# Side-chain preferences at a nanobody interface with a RelE/ParE toxin

## The target and its site

The target is a RelE/ParE family toxin from a type II toxin-antitoxin system of Bacillota. The site combines an exposed strand edge with neighbouring helices that present both leucines and basic side chains. The binder is a nanobody (VHH), numbered sequentially rather than by an antibody scheme. All structures and binding effects described here are computed, not measured.

Target sequence: MYSLVLSKSSQKFLKKISDKGLMDKIRTELARIKEDYTIGSRKTGDLKGFWSLDVYYNKTNYEICYELIEDKGKFILVVLIGTRENFYKEVKRYIKTKH

Starting binder: QVQLVESGGGLVQAGGSLRLSCAASGRTFSDLTVGWFRQAQGKEREFVATIGWSGGRTYYTNSVKGRFTISRDDATNTVYLQMNSLKPEDTAIYYCAASDFVFRDDPSDEAFYEYWGQGTQVTVSS

A model of the two together, with the target as the first chain:
């Protein structure tokens, strides 16, 4: 079982949530990823190496982007949580700044 | 499922010390981030301290730095808050809280924590 680590960007997203139902839904899905990271979709192309899980709540699509890190122990880094709009652009920005 | 139980609260004079304990049942603390929050009468609940999973980083709110120490004992599945140099303003109900997540930034938002104890009263008399 991998530890699940929230990035600074993911923590900022969670801090902005005022809807308790949305917070509970996202926490539940993060716990599911921690138990089995393969429940999401493995990304390809420009996003190779990342996974995403779609979360539908109250007519809004949210997406959780995460990656497996094995450098200093095995953990899942939740890179970004956000609305589906512009999500691809935000993940690509993360990739550029990480390198 | 995690059930958290706090203990060690009580009445103490200013300048005194107390050690709070938080025990978990159902799961080990070794894969949880554990923290302490407190709520004084008439105030919102506030962050006190957190300790990450085994060997993890500690974080303290500024008003308790140097006086409070959070620690964990994985052998007894217990997290402690050692409170020294207590002040009347430390009077509050202290809550143990836990999260399945490891935080890379400020862990002080109570919304990050999904498991909560019932609280233990600490009263510091002047």
């Amino acid at each position: 079982m991998y530890s699940l680590v929230l990035s600074k960007s993911s923590q900022k997203f969670l801090k902005k949530i005022s809807d308790k139902g949305l917070m509970d839904k996202i926490r539940t899905e993060l716990a599911r990823i921690k138990e089995d990271y393969t429940i999401g979709s493995r990304k390809t192309g420009d996003l190779k190496g990342f996974w995403s899980l779609d979360v539908y709540y109250n007519k809004t699509n949210y997406e959780i982007c995460y990656e497996l890190i094995e450098d200093k122990g095995k953990f899942i880094l939740v890179v970004l949580i956000g609305t589906r709009e512009n999500f691809y652009k935000e993940v690509k920005r993360y990739i550029k700044t990480k390198h | 499922q995690v059930q958290l139980v706090e203990s060690g609260g009580g009445l103490v004079q200013a300048g005194g010390s107390l050690r709070l304990s938080c025990a978990a049942s159902g799961r080990t603390f070794s894969d949880l981030t554990v923290g302490w929050f407190r709520q004084a009468q008439g105030k919102e609940r506030e962050f006190v301290a957190t300790i990450g999973w085994s060997g993890g980083r500690t974080y303290y709110t500024n008003s308790v730095k140097g006086r409070f120490t959070i620690s964990r004992d994985d052998a007894t599945n217990t997290v402690y808050l050692q409170m020294n140099s207590l002040k009347p303003e430390d009077t509050a109900i202290y809550y143990c809280a836990a999260s399945d997540f490891v935080f890379r930034d400020d862990p002080s938002d109570e919304a990050f924590y999904e498991y909560w104890g019932q609280g233990t009263q600490v009263t510091v008399s002047s």

In the starting model, CDR3 makes most of the contacts. Binder F101 lies against target L4, L6, R27 and L30, while the backbone of V102 pairs with target L4 and L6. The rest of the loop runs past target K8, Q11, L14 and K15, and CDR1 approaches target K34. Each trial modifies the running best, initially this design. Substituted positions always belong to the binder.

## CDR3 against the helical face

Against the running best, F103→W + D109→N is predicted to leave a poorer binder. F103 originally rests on target L6 and Q11, and D109 on target K15. The variant cannot be placed reliably, so its contacts are unknown. The larger ring or the lost charge beside a lysine could be responsible.

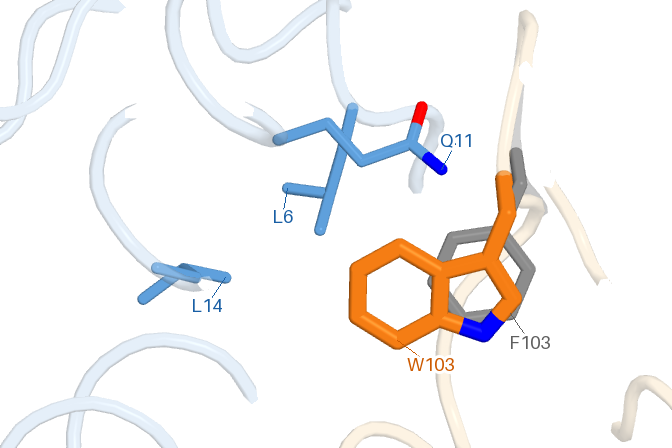
F103→W near target L6, Q11 and L14, with the old side chain gray, the new one orange and target residues blue. Here and below, any dashes link polar atoms that lie close in one sampled model; only those that persist from model to model count as bonds in the text.

In the second trial, the F103→V + A111→Y variant is impaired in predicted binding. It removes the ring from target L6 and Q11 and adds bulk at A111, whose backbone hydrogen-bonds to target R27. No dependable model emerges to separate these effects.

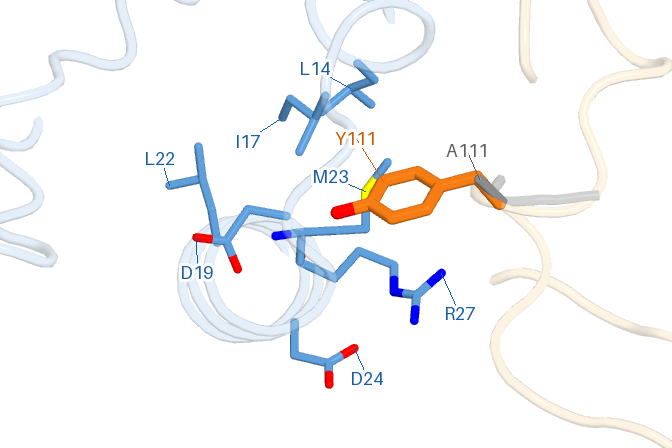
A111→Y, laid onto the earlier design's pose, near target L14, M23, D24 and R27.

The computed effect of V102→Y + F103→S on binding is a reduction. V102 pairs with the target strand and touches its V5, and serine offers little to replace the ring at 103. The variant's placement is again uncertain, so any explanation is tentative.

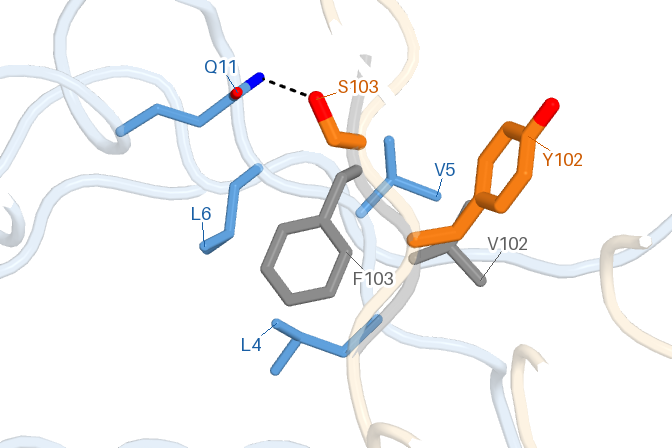
V102→Y + F103→S beside target L4, V5, L6 and Q11.

For binding to the target, F112→P is predicted to be detrimental. Phenylalanine here contacts target Q11 and L14. Proline removes that ring and constrains the backbone, which may disturb the loop, although the model is too uncertain to show how.

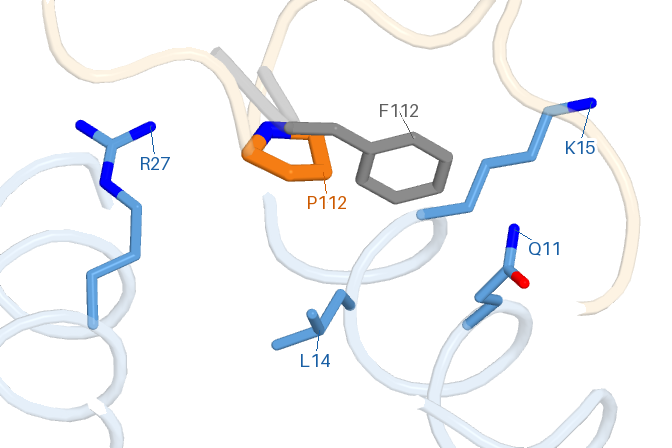
F112→P, laid onto the earlier design's pose, near target Q11, L14, K15 and R27.

The fifth trial tests A111→V + F112→L, and the prediction is greatly enhanced binding. V111 keeps the backbone hydrogen bond to target R27 and adds contacts with target K15 and M23. L112 only grazes target Q11, K15 and R27. Two medium aliphatic side chains may fit this surface better than one small and one large, but neither can be credited alone. Both are carried forward.

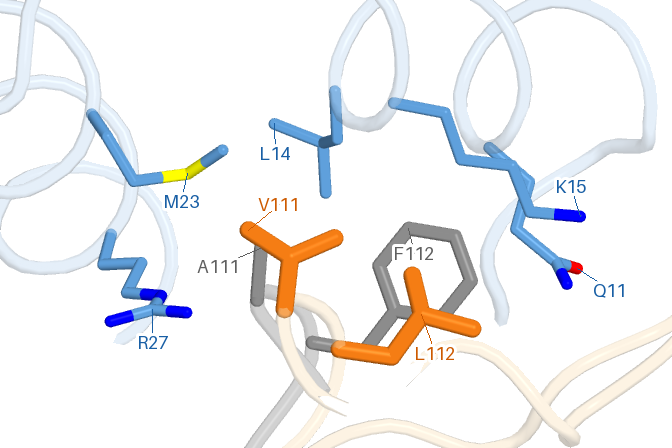
A111→V + F112→L among target Q11, L14, K15, M23 and R27.

Against the running best, F103→Y is expected to give a better binder. Tyrosine retains the contacts with target L6 and Q11, while the backbone of binder R104 loses its hydrogen bond to Q11. A ring with a polar tip may suit this partly polar surface, but no new contact explains the gain. Y103 is retained.

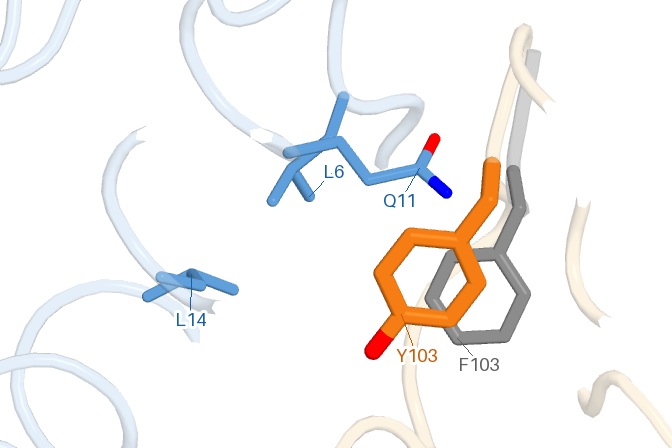
F103→Y beside target L6, Q11 and L14.

Modelled binding of the Y103→M + D106→R variant is severely impaired. M103 touches target Q11 but no longer L6, while R106 preserves the backbone bond to Q11. Elsewhere, binder R104 regains its bond to Q11, D109 forms a salt bridge with target K15, and L112 shifts from target Q11 and K15 to L14. Losing the ring, or adding positive charge near a basic helix, plausibly outweighs these gains.

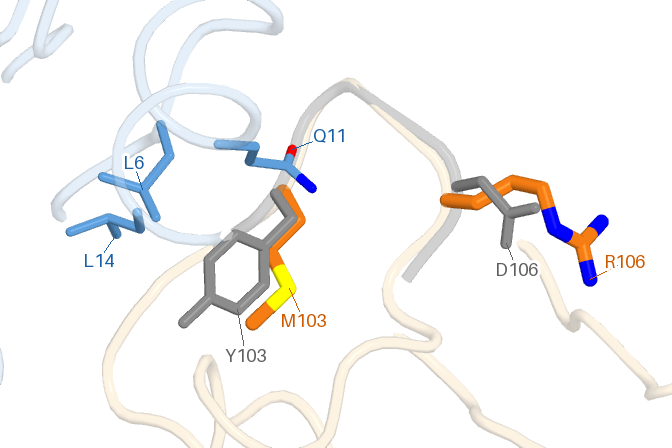
Y103→M + D106→R with target L6, Q11 and L14.

The predicted effect of F101→W + V111→P is a large reduction in binding. Tryptophan may crowd the space that F101 fills among target L4, L6, R27 and L30. Proline may distort the backbone that bonds to R27. Without a trustworthy model of the complex, both remain conjectures.

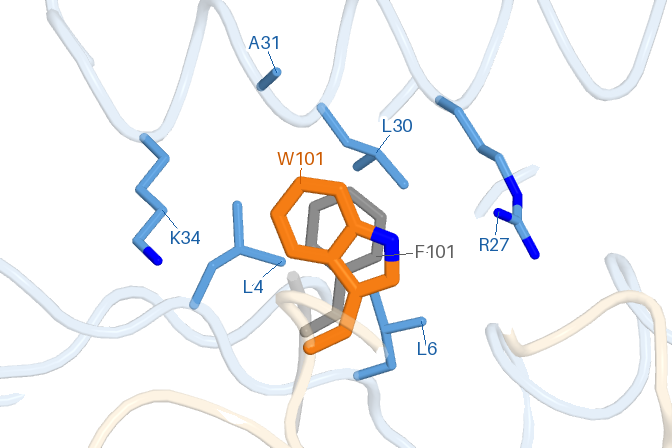
F101→W among target L4, L6, R27, L30, A31 and K34.

## Contacts around the target's K8, Q11 and K34

For modelled binding, D31→Y + D105→T is detrimental. In CDR1, D31 makes a salt bridge and a backbone hydrogen bond with target K34, whereas Y31 merely brushes target S3 and K34. T105 keeps the contact with target K8 and the backbone bond to Q11, and adds another bond to Q11. The lost salt bridge is the likelier cause, though it is not tested alone.

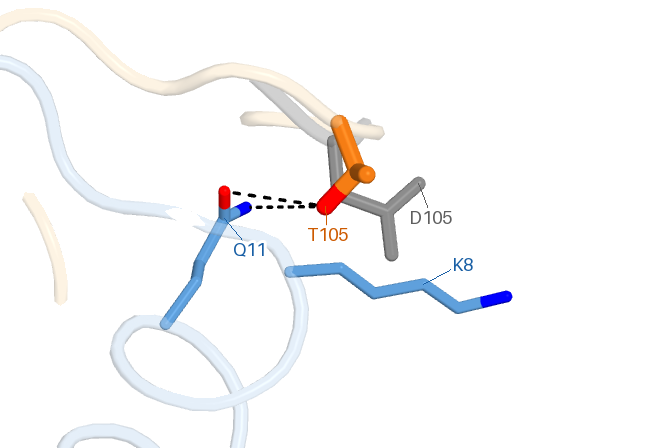
D105→T beside target K8 and Q11.

The tenth trial, R104→E, is predicted to enhance binding. Both residues pair through their backbone with target L6. Arginine lies against target V5 and L77, whereas glutamate contacts L6 and S7 and hydrogen-bonds to the backbone of K8. A carboxylate probably suits this spot at the start of a lysine-rich helix, where backbone NH groups tend to be exposed. E104 joins the running best.

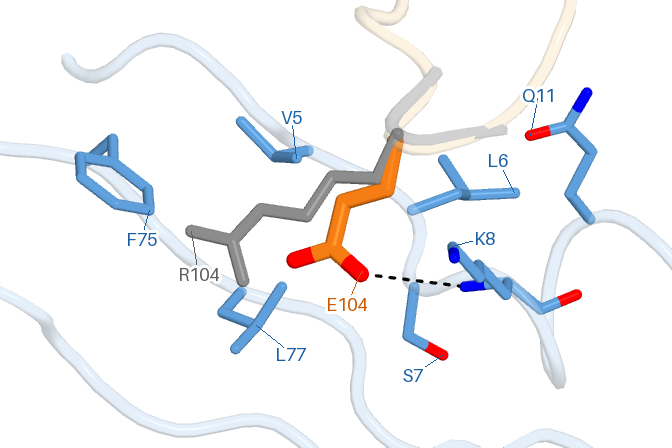
R104→E near target V5, L6, S7, K8, Q11, F75 and L77.

Against the running best, Y103→N + L112→I is predicted to leave a much poorer binder. Y103 covers target L6 and Q11, and L112 now rests against target Q11 and K15. The variant has no reliable binding geometry. Its decline is consistent with a need for a ring at 103, but the altered branching at 112 may also contribute.

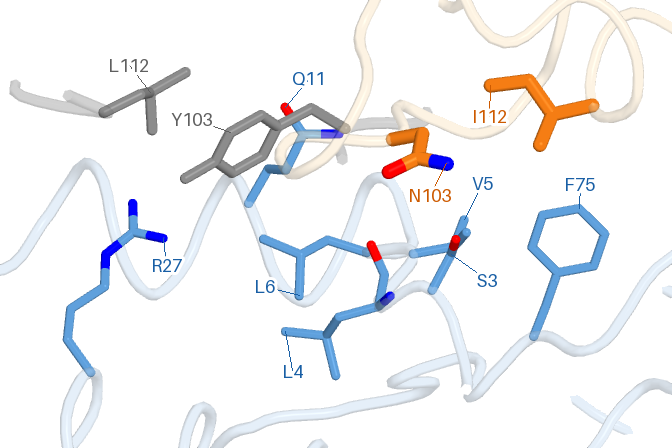
Y103→N + L112→I, with target residues including L4, V5, L6, Q11 and R27.

## The strand edge and its surroundings

The S54→R variant is essentially unchanged in computed binding. This CDR2 serine has no persistent contact with the target. Arginine reaches target F75 and hydrogen-bonds to the backbone of K72, but these peripheral contacts may only offset the cost of ordering a long side chain. Serine stays.

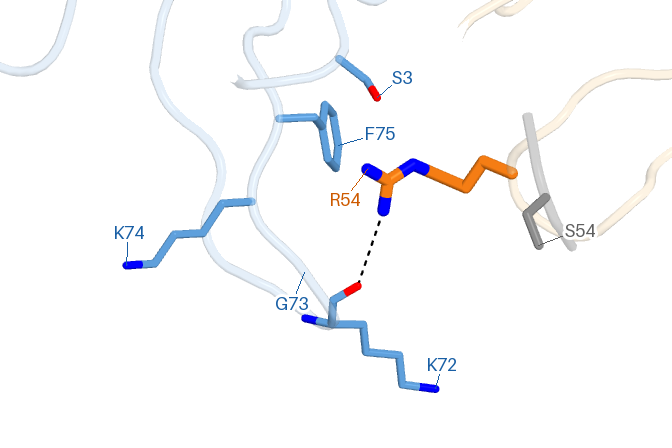
S54→R near target S3, K72, G73, K74 and F75.

The predicted effect of L32→A + V102→N on binding is an improvement. Alanine gives up the faint contact of L32 with target K34. N102 reproduces valine's backbone pairing with target L4 and L6 and its contact with V5. These contacts do not account for the gain or assign it to either substitution. Both are carried forward.

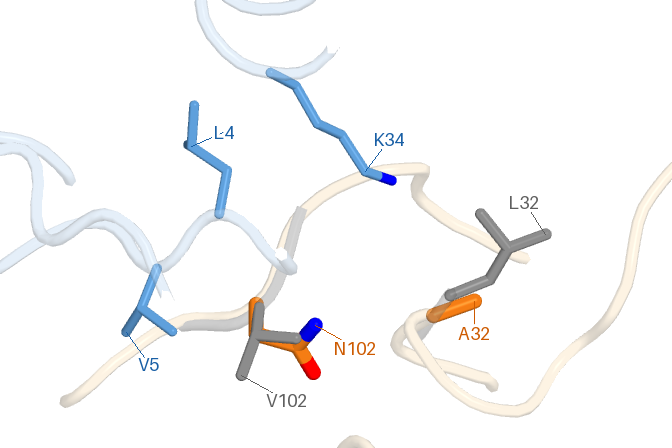
L32→A + V102→N with target L4, V5 and K34.

## The CDR3 segment beside the target's S7 and K8

For binding to the target, D105→S is predicted to be roughly neutral. Serine keeps the backbone bond to target Q11 but loses the contact with K8, and binder E114 loses a salt bridge to target R27. Neither interaction appears decisive, and aspartate remains.

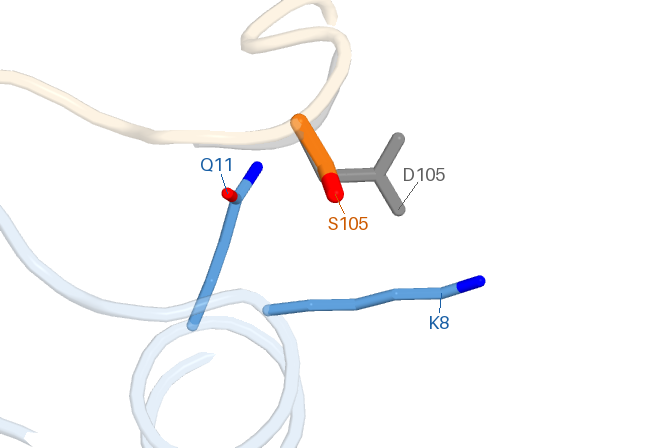
D105→S beside target K8 and Q11.

The next trial, D105→Y, reduces predicted binding. Tyrosine preserves the backbone bond and lies against both target K8 and Q11, so the contacts show no obvious defect. Since uncharged serine is tolerated, bulk is a more plausible cause than the lost charge.

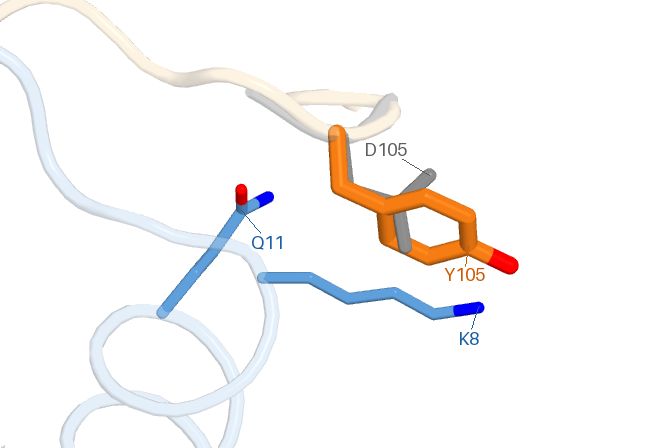
D105→Y beside target K8 and Q11.

Against the running best, E104→Y is expected to give a poorer binder. Tyrosine keeps the pairing with target L6 and the contact with S7, but lacks the hydrogen bond to the K8 backbone. Arginine also lacks that bond, which supports the inference that it underlies glutamate's advantage.

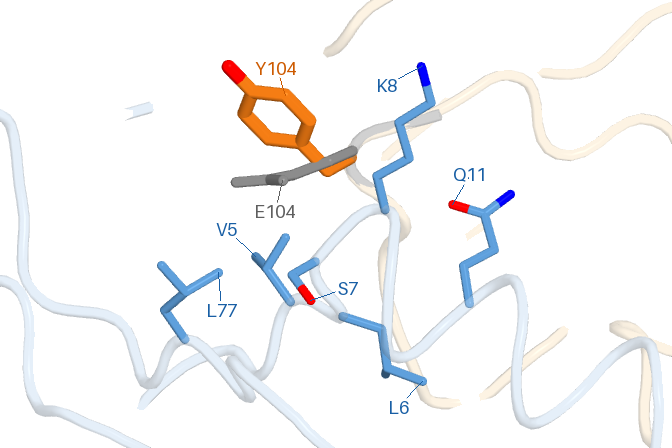
E104→Y near target V5, L6, S7, K8, Q11 and L77.

## The assembled interface

The best design overall carries L32→A + V102→N + F103→Y + R104→E + A111→V + F112→L. It is predicted to bind far better than the starting design, and its interface is modelled with confidence.

Final binder: QVQLVESGGGLVQAGGSLRLSCAASGRTFSDATVGWFRQAQGKEREFVATIGWSGGRTYYTNSVKGRFTISRDDATNTVYLQMNSLKPEDTAIYYCAASDFNYEDDPSDEVLYEYWGQGTQVTVSS

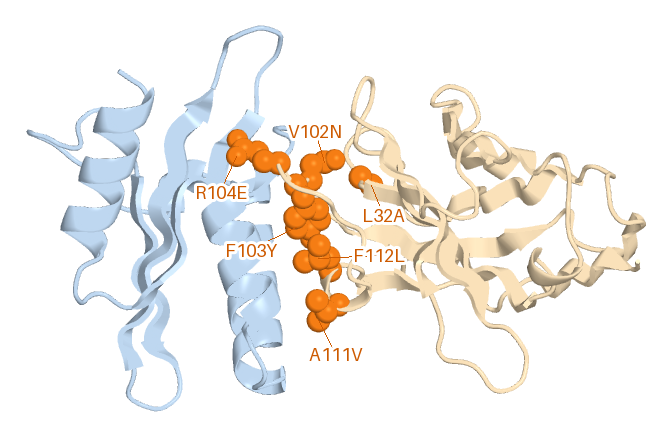
The final complex, with the target pale blue, the binder pale orange and side chains that differ from the start as orange spheres.

## What the target wants from a binder

The predictions favor a CDR3 that pairs with the target's strand through the backbone of positions 102 and 104. F101 fills the hydrophobic patch at target L4, L6, L30 and A31, and W53 of CDR2 covers target S3, V5 and F75. Position 102 accommodates valine or asparagine, and 103 does best with tyrosine against target L6 and Q11. Glutamate is preferred at 104, where it reaches the backbone of target K8, and a small residue such as aspartate or serine suits 105. Valine and leucine together suit 111 and 112, beside target K15. Keeping D31 preserves a salt bridge to target K34.

The predictions disfavor tyrosine at 104 or 105, arginine at 104 and proline at 112. They also argue against non-aromatic residues at 103, tryptophan at 101 or 103, and proline or tyrosine at 111, although these appear only in paired substitutions. Extra contacts at the rim, as at 54, need not improve predicted binding.